Amino acid replacements in a nanobody designed against TonB

The target was the energy transducer TonB from Sphingomonadaceae.

Target sequence: MMKARHYYLSAIAALGALGIASPGQAADAAFEAKVVKLVTAFYSYPRSAELRQEEGRARVRIVIAGSGKPVSIELVESTGSQILDREAVRIPTKVGTYPAPPGGSAYTIIVPIRWKIS

Starting nanobody, numbered sequentially along its chain: QVQLVESGGGSVQPGGSLRLSCVVSGYTSILFTYGWFRQVPGKGLEWVSGIDLVWDKTYYADSVKGRFTISQDNAKNTVYLQMNSLKPEDTAMYYCAASTGVGIPGGLGRYWGKGTQVTVSS

Predicted starting complex, target first:
């Protein structure tokens, strides 16, 4: 159980410190952190991929409407596994409605999702 | 690299039927959505139908619901659009499209074919 969350959290660690000069950049960073946290909550290792020892990192582009509705979820970096790539697109859809983006217009974020077997 | 090739267009009388095919080749394992769009010369693209392979759902524009059916044969890498009860208003160039993701119906098309003409007239 806890292994899946451990792997996902290590992929997120690369999103660390930033130099924010304006309130708009701080609001964006806070919003992006909320999105990453929501996506992380739905992380899973598909059983068939785990049994086949398939690993990889996906990057997924999520476009969130001003209302918080996900308008598009696209794979932009493949894991090399069709099973993991399908799950990478599926995980952000499981969030349902996202928080409304700052500024009230559509917001684009790229989220990494990594699968690694310990 | 992904390539889409449409076929099955032609001329038909009102009330007739046509089946469009879209053969998909290349790196198809990253494609999760297919769709059909159409365009009348001088008009914008109109979304017609889509199929979502992540959730196994099909979608249709209101103008074609009940008359058109989208389907996919994974073994042949082919997407179909069965068009029944055709009307003169269905006359257009029909395009197949594919995407690496999912979204609202009518939204996603990263890869496009060159189109196949459908003409419905007496």
């Amino acid at each position: 159980m806890m292994k899946a969350r451990h792997y996902y959290l290590s992929a997120i660690a690369a999103l660390g410190a930033l130099g924010i000069a304006s309130p708009g950049q701080a609001a964006d960073a806070a919003f992006e952190a909320k999105v990453v946290k929501l996506v992380t909550a739905f992380y899973s290792y598909p059983r068939s991929a785990e049994l086949r020892q398939e690993e990889g990192r996906a990057r997924v582009r999520i476009v969130i409407a001003g209302s918080g509705k996900p308008v598009s979820i696209e794979l932009v970096e493949s894991t090399g596994s069709q099973i993991l790539d399908r799950e990478a697109v599926r995980i952000p859809t499981k969030v349902g409605t996202y928080p409304a983006p700052p500024g009230g217009s559509a917001y684009t974020i790229i989220v990494p999702i990594r699968w690694k077997i310990s | 690299q992904v390539q889409l090739v449409e076929s099955g267009g032609g001329s038909v009388q009102p009330g007739g039927s046509l089946r469009l095919s879209c053969v998909v080749s290349g790196y198809t394992s990253i494609l999760f959505t297919y769709g059909w769009f159409r365009q009348v010369p001088g008009k914008g693209l109109e979304w017609v139908s889509g199929i979502d392979l992540v959730w196994d759902k099909t979608y249709y524009a209101d103008s074609v619901k009940g008359r058109f059916t989208i389907s996919q044969d994974n073994a042949k890498n082919t997407v179909y659009l069965q068009m029944n009860s055709l009307k003169p208003e269905d006359t257009a160039m029909y395009y197949c499209a594919a995407s690496t993701g999912v979204g609202i119906p009518g939204g996603l098309g990263r890869y496009w074919g060159k189109g196949t003409q459908v003409t419905v007239s007496s």

All structures and effects on binding came from computation rather than experiment.

The S99→T, V102→N mutant, set against the starting nanobody, was predicted to be a much weaker binder. In the original CDR3, S99 hydrogen-bonded to target E74, while V102 paired backbone to backbone with target I73 and rested against target V89. The mutant had no reliable placement. Putting a polar amide against valine was a plausible cause, but the two replacements could not be separated.

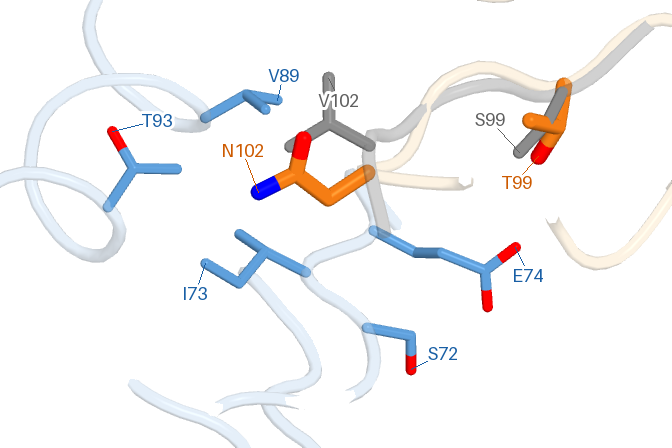
S99→T and V102→N overlaid on the parent pose near target I73, E74 and V89, with old side chains gray, new ones orange and target residues blue. Dashes in these pictures mark polar contacts in a single prediction; the text counts only contacts that most of the models share.

With F32→Y, predicted binding deteriorated sharply versus the parent sequence. This CDR1 phenylalanine lay against the target helix at D85, R86 and V89, and with tyrosine no convincing complex emerged. The site probably could not accommodate the added hydroxyl.

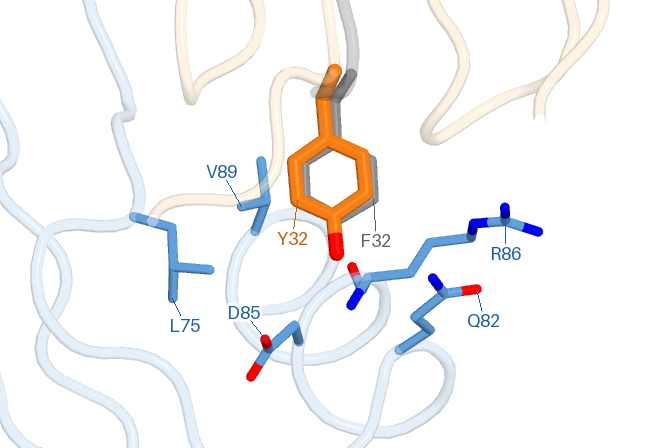
F32→Y beside target L75, D85, R86 and V89.

Carrying G103→S, the nanobody was expected to attach far less firmly. The CDR3 glycine only grazed target V71 and S72, yet serine left the binding mode uncertain. The contacts did not explain so large a loss.

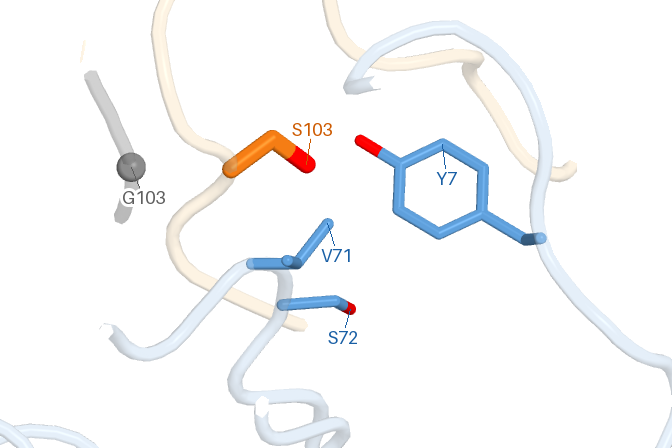
G103→S near target V71 and S72.

The V54→K mutant was modelled as a much poorer binder than the parent sequence. V54, in CDR2, sat against target V89 and R90, and the mutant found no dependable fit. Lysine presumably spoiled a compact nonpolar contact while bringing positive charge to a helix already bearing arginines.

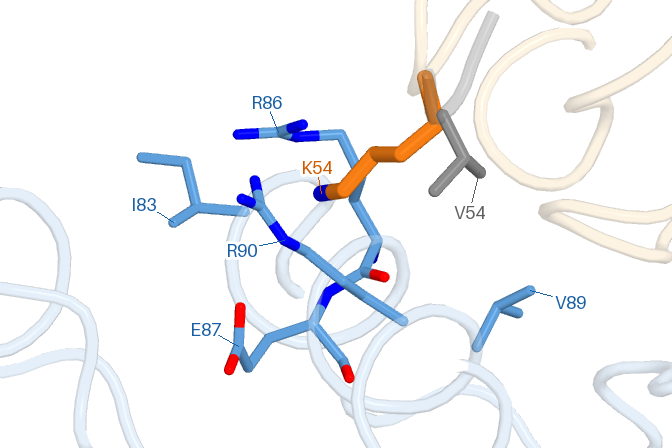
V54→K overlaid on the parent pose beside target R86, V89 and R90.

After V102→F, computed binding fell steeply. Valine had fitted against target V89 while its backbone bonded to target I73, but the mutant could not be placed with confidence. Since phenylalanine is also hydrophobic, its bulk was the likely problem.

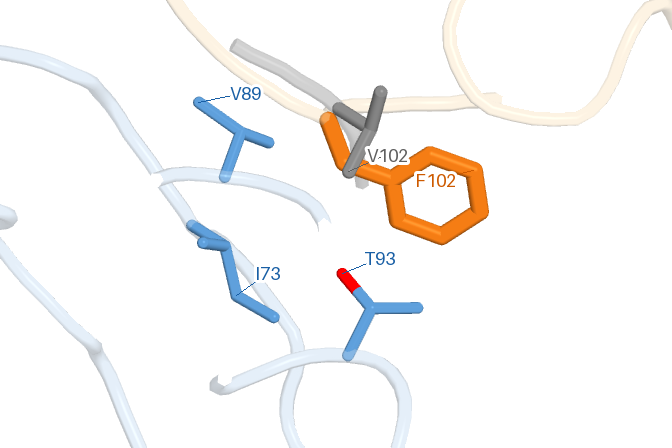
V102→F with target I73, V89 and T93.

Carrying F32→M, the nanobody was predicted to attach much more firmly, and this mutant became the parent sequence. Methionine kept the ring's contacts with target D85, R86 and V89 and also reached L75 on the target strand. A flexible, nonpolar chain apparently suited the space between helix and strand better than either aromatic ring.

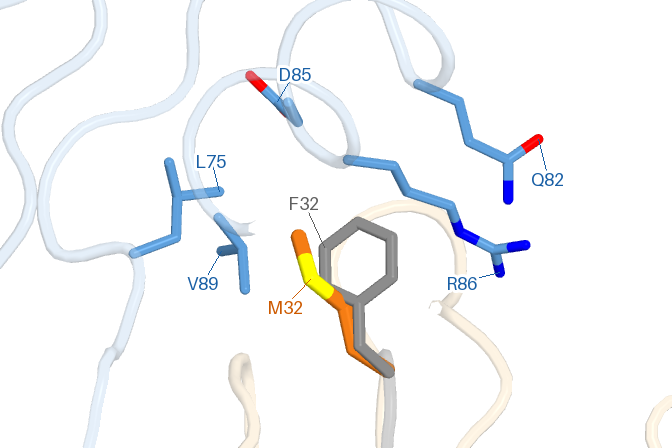
F32→M among target L75, D85, R86 and V89.

The W55→F, G103→F mutant, set against the new parent sequence, was a stronger predicted binder, and both replacements were carried forward alongside M32. In CDR2, F55 kept tryptophan's packing against target R90 and T93 but gave up target K94. F103 made no lasting contact where glycine had brushed the target strand.

Elsewhere, nanobody V54 gained contact with target R86, and nanobody T100 with target L75. In the same mutant, CDR3 lost the backbone bond from I104 to target V71 and the packing of L108 against target E74. The benefit may have come from this resettling, and neither replacement could be credited alone. Why position 103 accepted phenylalanine here, having rejected serine, remained unclear.

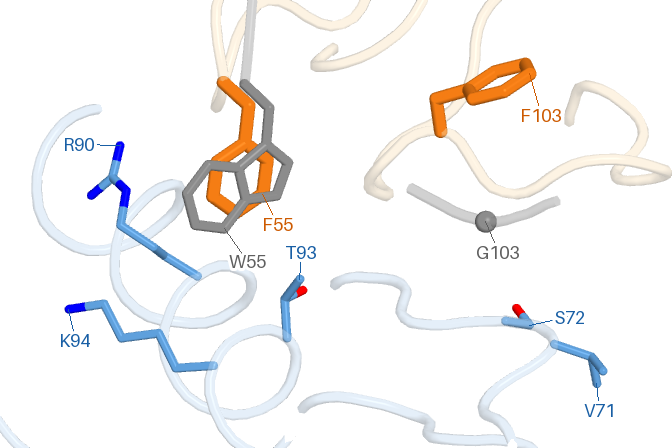
W55→F and G103→F with target V71, S72, R90, T93 and K94.

With I30→V and F55→I, predicted binding deteriorated greatly versus the parent sequence. V30 in CDR1 still touched target L75, as isoleucine had, but I55 lost the ring's hold on target R90 and T93. The backbone bond from nanobody S29 to target Q82 also disappeared, although nanobody T100 gained a hydrogen bond to target E74. Lost helix packing seemed the likelier cause, without clearing V30.

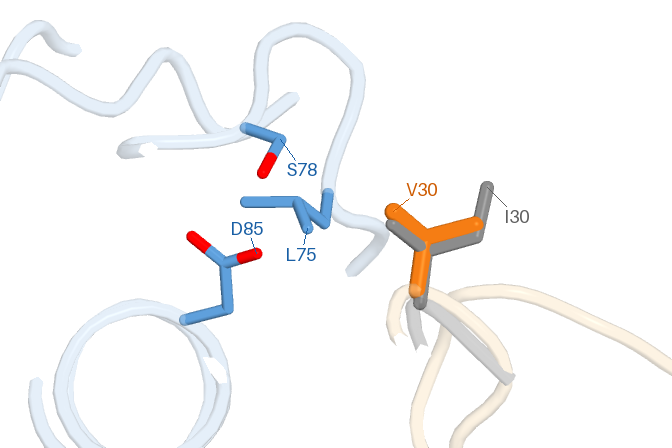
I30→V beside target L75, S78 and D85.

Bearing V102→G and R110→E, the nanobody was expected to hold on far more loosely. V102 had been nestled against target I73 and V89, and R110 in CDR3 had formed a salt bridge with target E74 despite lying near target R61. No reliable complex formed. Glycine removed a packing side chain and glutamate probably repelled target E74, so either could have done harm.

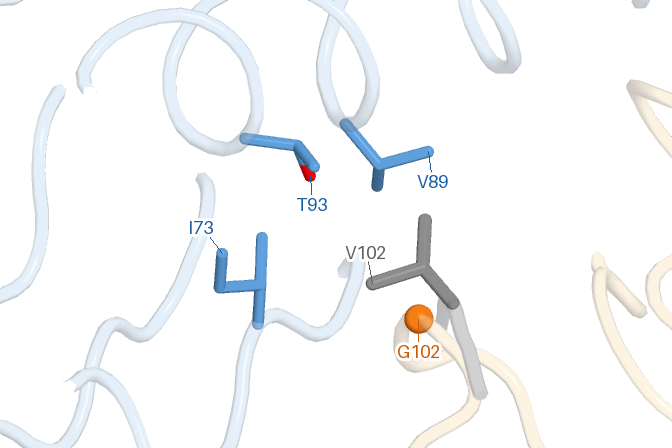
V102→G overlaid on the parent pose with target I73, V89 and T93.

The F55→H, G101→H mutant was computed to be a much weaker binder than the parent sequence. F55 had leaned on target R90 and T93, while G101 in CDR3 skimmed target I73 and E74. The mutant's position was uncertain. A more polar ring on the helix, crowding at the strand, or both might have been responsible.

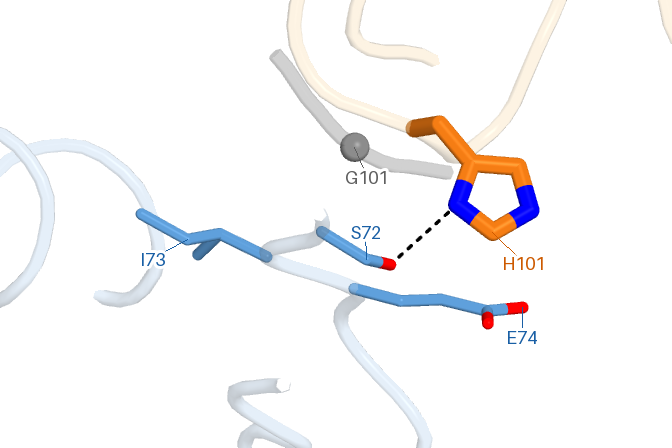
G101→H next to target S72, I73 and E74.

With Y27→S, predicted binding held about steady, and the parent sequence was retained. The CDR1 tyrosine had hydrogen-bonded to S78 in a target loop, whereas serine made no persistent contact. That bond seemed to be worth little, perhaps because water could replace it.

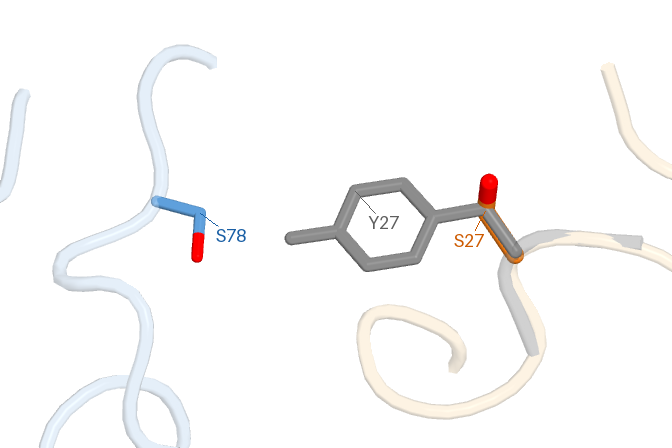
Y27→S near target S78.

Carrying L53→D and T100→M, the nanobody was predicted to attach much less firmly. L53 in CDR2 had only brushed target R86, but T100 was closely engaged with target L75 through backbone pairing, further hydrogen bonding and packing. The mutant had no well-defined binding mode. Loss of the threonine hydroxyl was a reasonable suspect, though the aspartate could also have contributed.

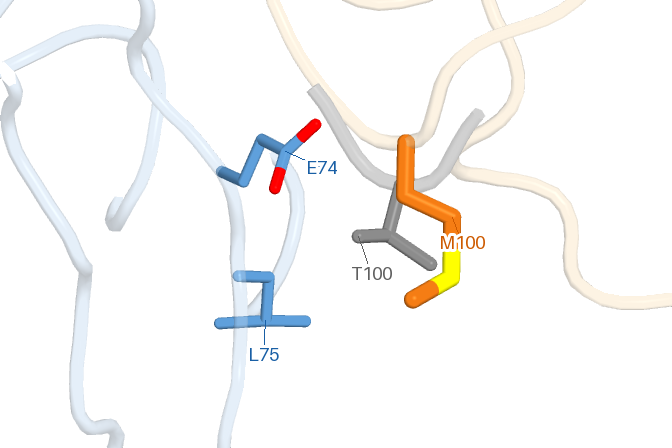
T100→M beside target E74 and L75.

The L31→Y, R110→L mutant, compared with the parent sequence, was a far weaker predicted binder. L31 in CDR1 had made only a glancing contact with target R86, while R110 supplied the salt bridge to target E74. No trustworthy placement remained. Leucine could not make that bridge, which may have mattered, but the larger tyrosine was not tested separately.

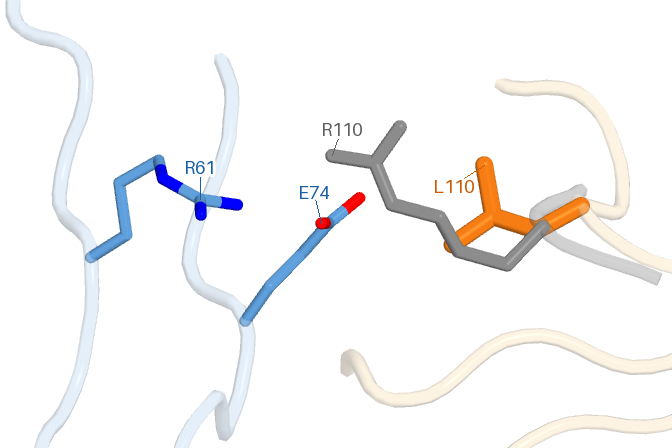
R110→L with target R61 and E74.

After G101→S and I104→V, modelled binding dropped markedly. S101 pressed against target E74, which glycine had scarcely reached, but the shorter V104 largely lost isoleucine's packing against target V71 and S72. Nanobody T100 and V102 also stopped packing against target L75 and I73, respectively. New contacts from nanobody S29 to target Q82 and nanobody T100 to target E74 did not compensate, suggesting that a close fit along the strand mattered more.

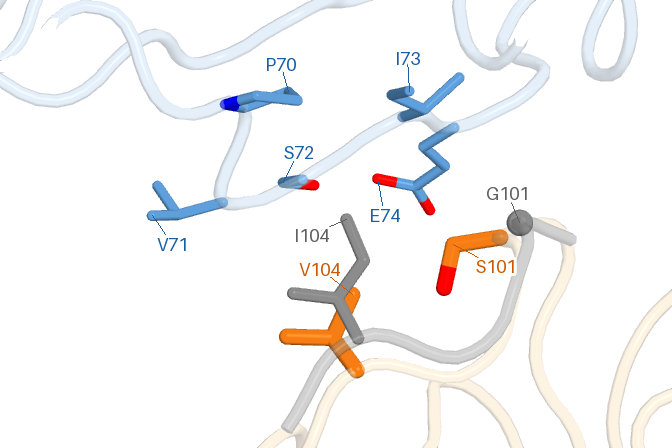
G101→S and I104→V along target V71, S72, I73 and E74.

With R110→W in place, the nanobody was expected to attach far less tightly. Tryptophan lost the salt bridge to target E74 and found no stable contact of its own. The backbone of nanobody G109 picked up a hydrogen bond to that glutamate, while nanobody V102 lost its packing against target I73. This single replacement suggested that the salt bridge outweighed any repulsion from target R61.

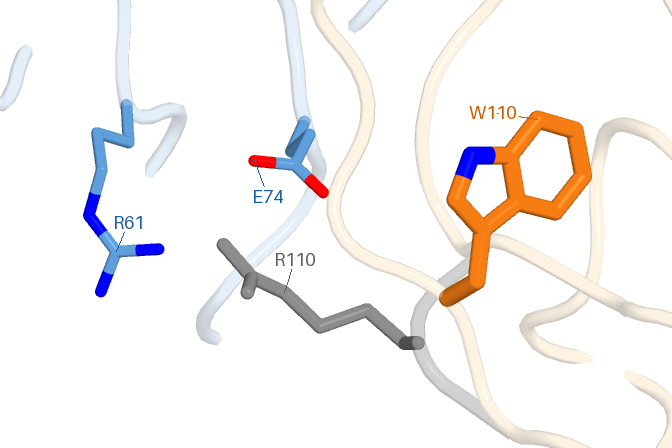
R110→W near target R61 and E74.

The M32→P, S99→F mutant was predicted to be a much weaker binder than the parent sequence. M32 had spanned target L75 and the helix, whereas S99 by now made only faint contact with target E74. The mutant could not be placed reliably. Proline lacks methionine's reach and restricts the backbone, and phenylalanine may have crowded CDR3, but their shares were unknown.

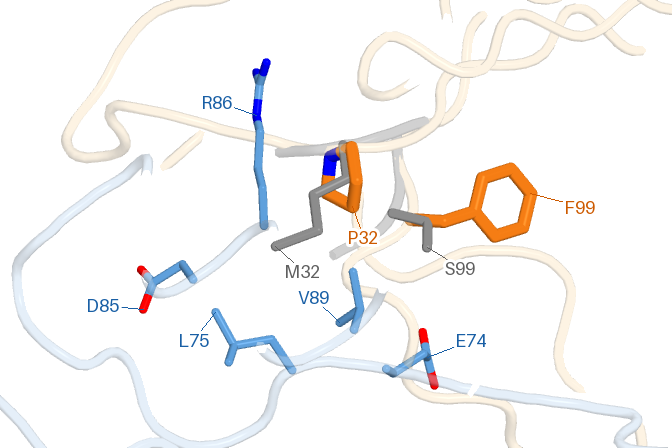
M32→P and S99→F overlaid on the parent pose near target E74, L75, D85, R86 and V89.

With V102→G alone, computed binding deteriorated severely. Glycine preserved the backbone bond to target I73 but lost valine's packing against target I73 and V89, and a new hydrogen bond from nanobody T100 to target E74 did not make up for it. Backbone pairing thus appeared insufficient without a side chain to fill the adjoining space.

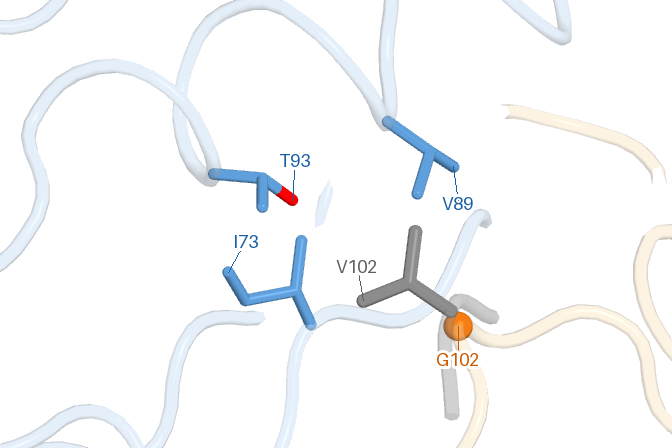
V102→G beside target I73, V89 and T93.

Carrying F55→M and G101→L, the nanobody was predicted to grip the target much less firmly. The ring lying on target R90 and T93 was gone, a branched side chain replaced the glycine beside target I73 and E74, and no clear binding mode survived. Nonpolar character at both sites was apparently not enough, though either replacement could have been at fault.

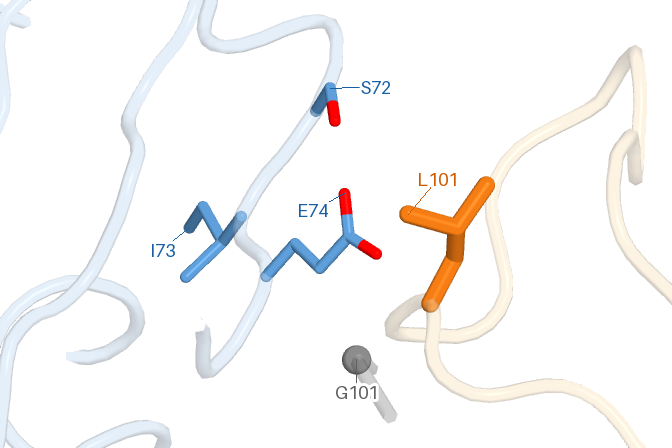
G101→L next to target S72, I73 and E74.

The G101→R mutant, set against the parent sequence, was modelled as a far weaker binder. Glycine had lightly touched target I73 and E74, and although arginine might have paired with the glutamate, no convincing complex resulted. Every mutant altered at 101 had fared badly, so the strand pairing on either side probably depended on glycine's small size or backbone freedom.

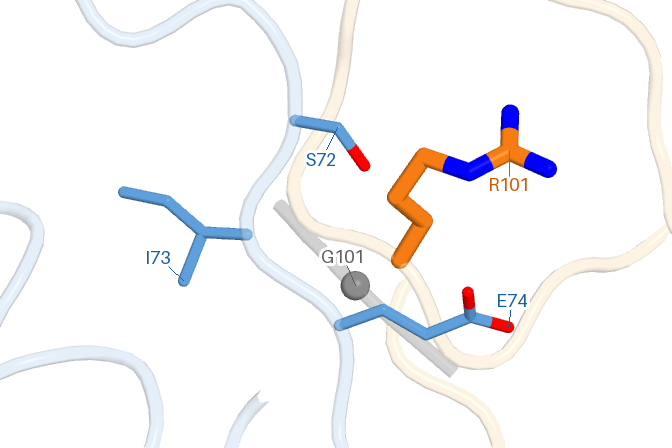
G101→R near target S72, I73 and E74.

The best design overall carried F32→M, W55→F and G103→F. Its interface was modelled with confidence, and it was predicted to bind much more strongly than the starting nanobody.

Final sequence: QVQLVESGGGSVQPGGSLRLSCVVSGYTSILMTYGWFRQVPGKGLEWVSGIDLVFDKTYYADSVKGRFTISQDNAKNTVYLQMNSLKPEDTAMYYCAASTGVFIPGGLGRYWGKGTQVTVSS

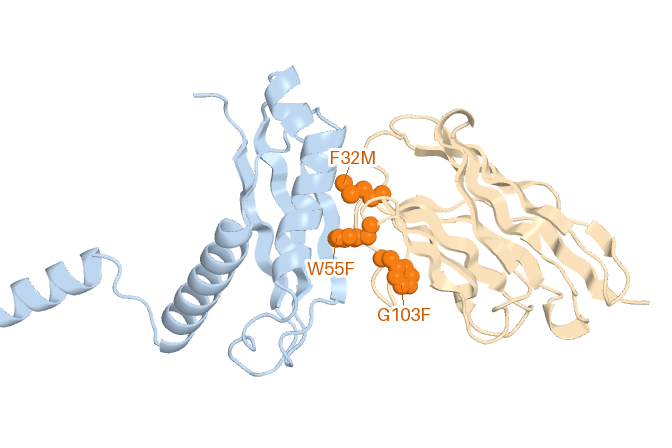
The whole final complex, with TonB pale blue, the nanobody pale orange and the side chains from F32→M, W55→F and G103→F as orange spheres.

The predictions favored a binder that paired its CDR3 backbone with TonB's strand at I73 and L75 while covering the neighboring helix with nonpolar side chains. Along the strand, the preferred nanobody residues were threonine at 100, glycine at 101 and a compact hydrophobic valine at 102, with arginine at 110 for target E74. Flexible methionine was best at nanobody position 32, between strand and helix, and valine suited 54. Phenylalanine at 55 and isoleucine at 104 were also favored, though only on the evidence of double mutants, while Y27 appeared dispensable.

The predictions argued against tyrosine at 32, lysine at 54, serine at 103, added bulk at 101, either an aromatic ring or glycine at 102, and loss of the positive charge at 110.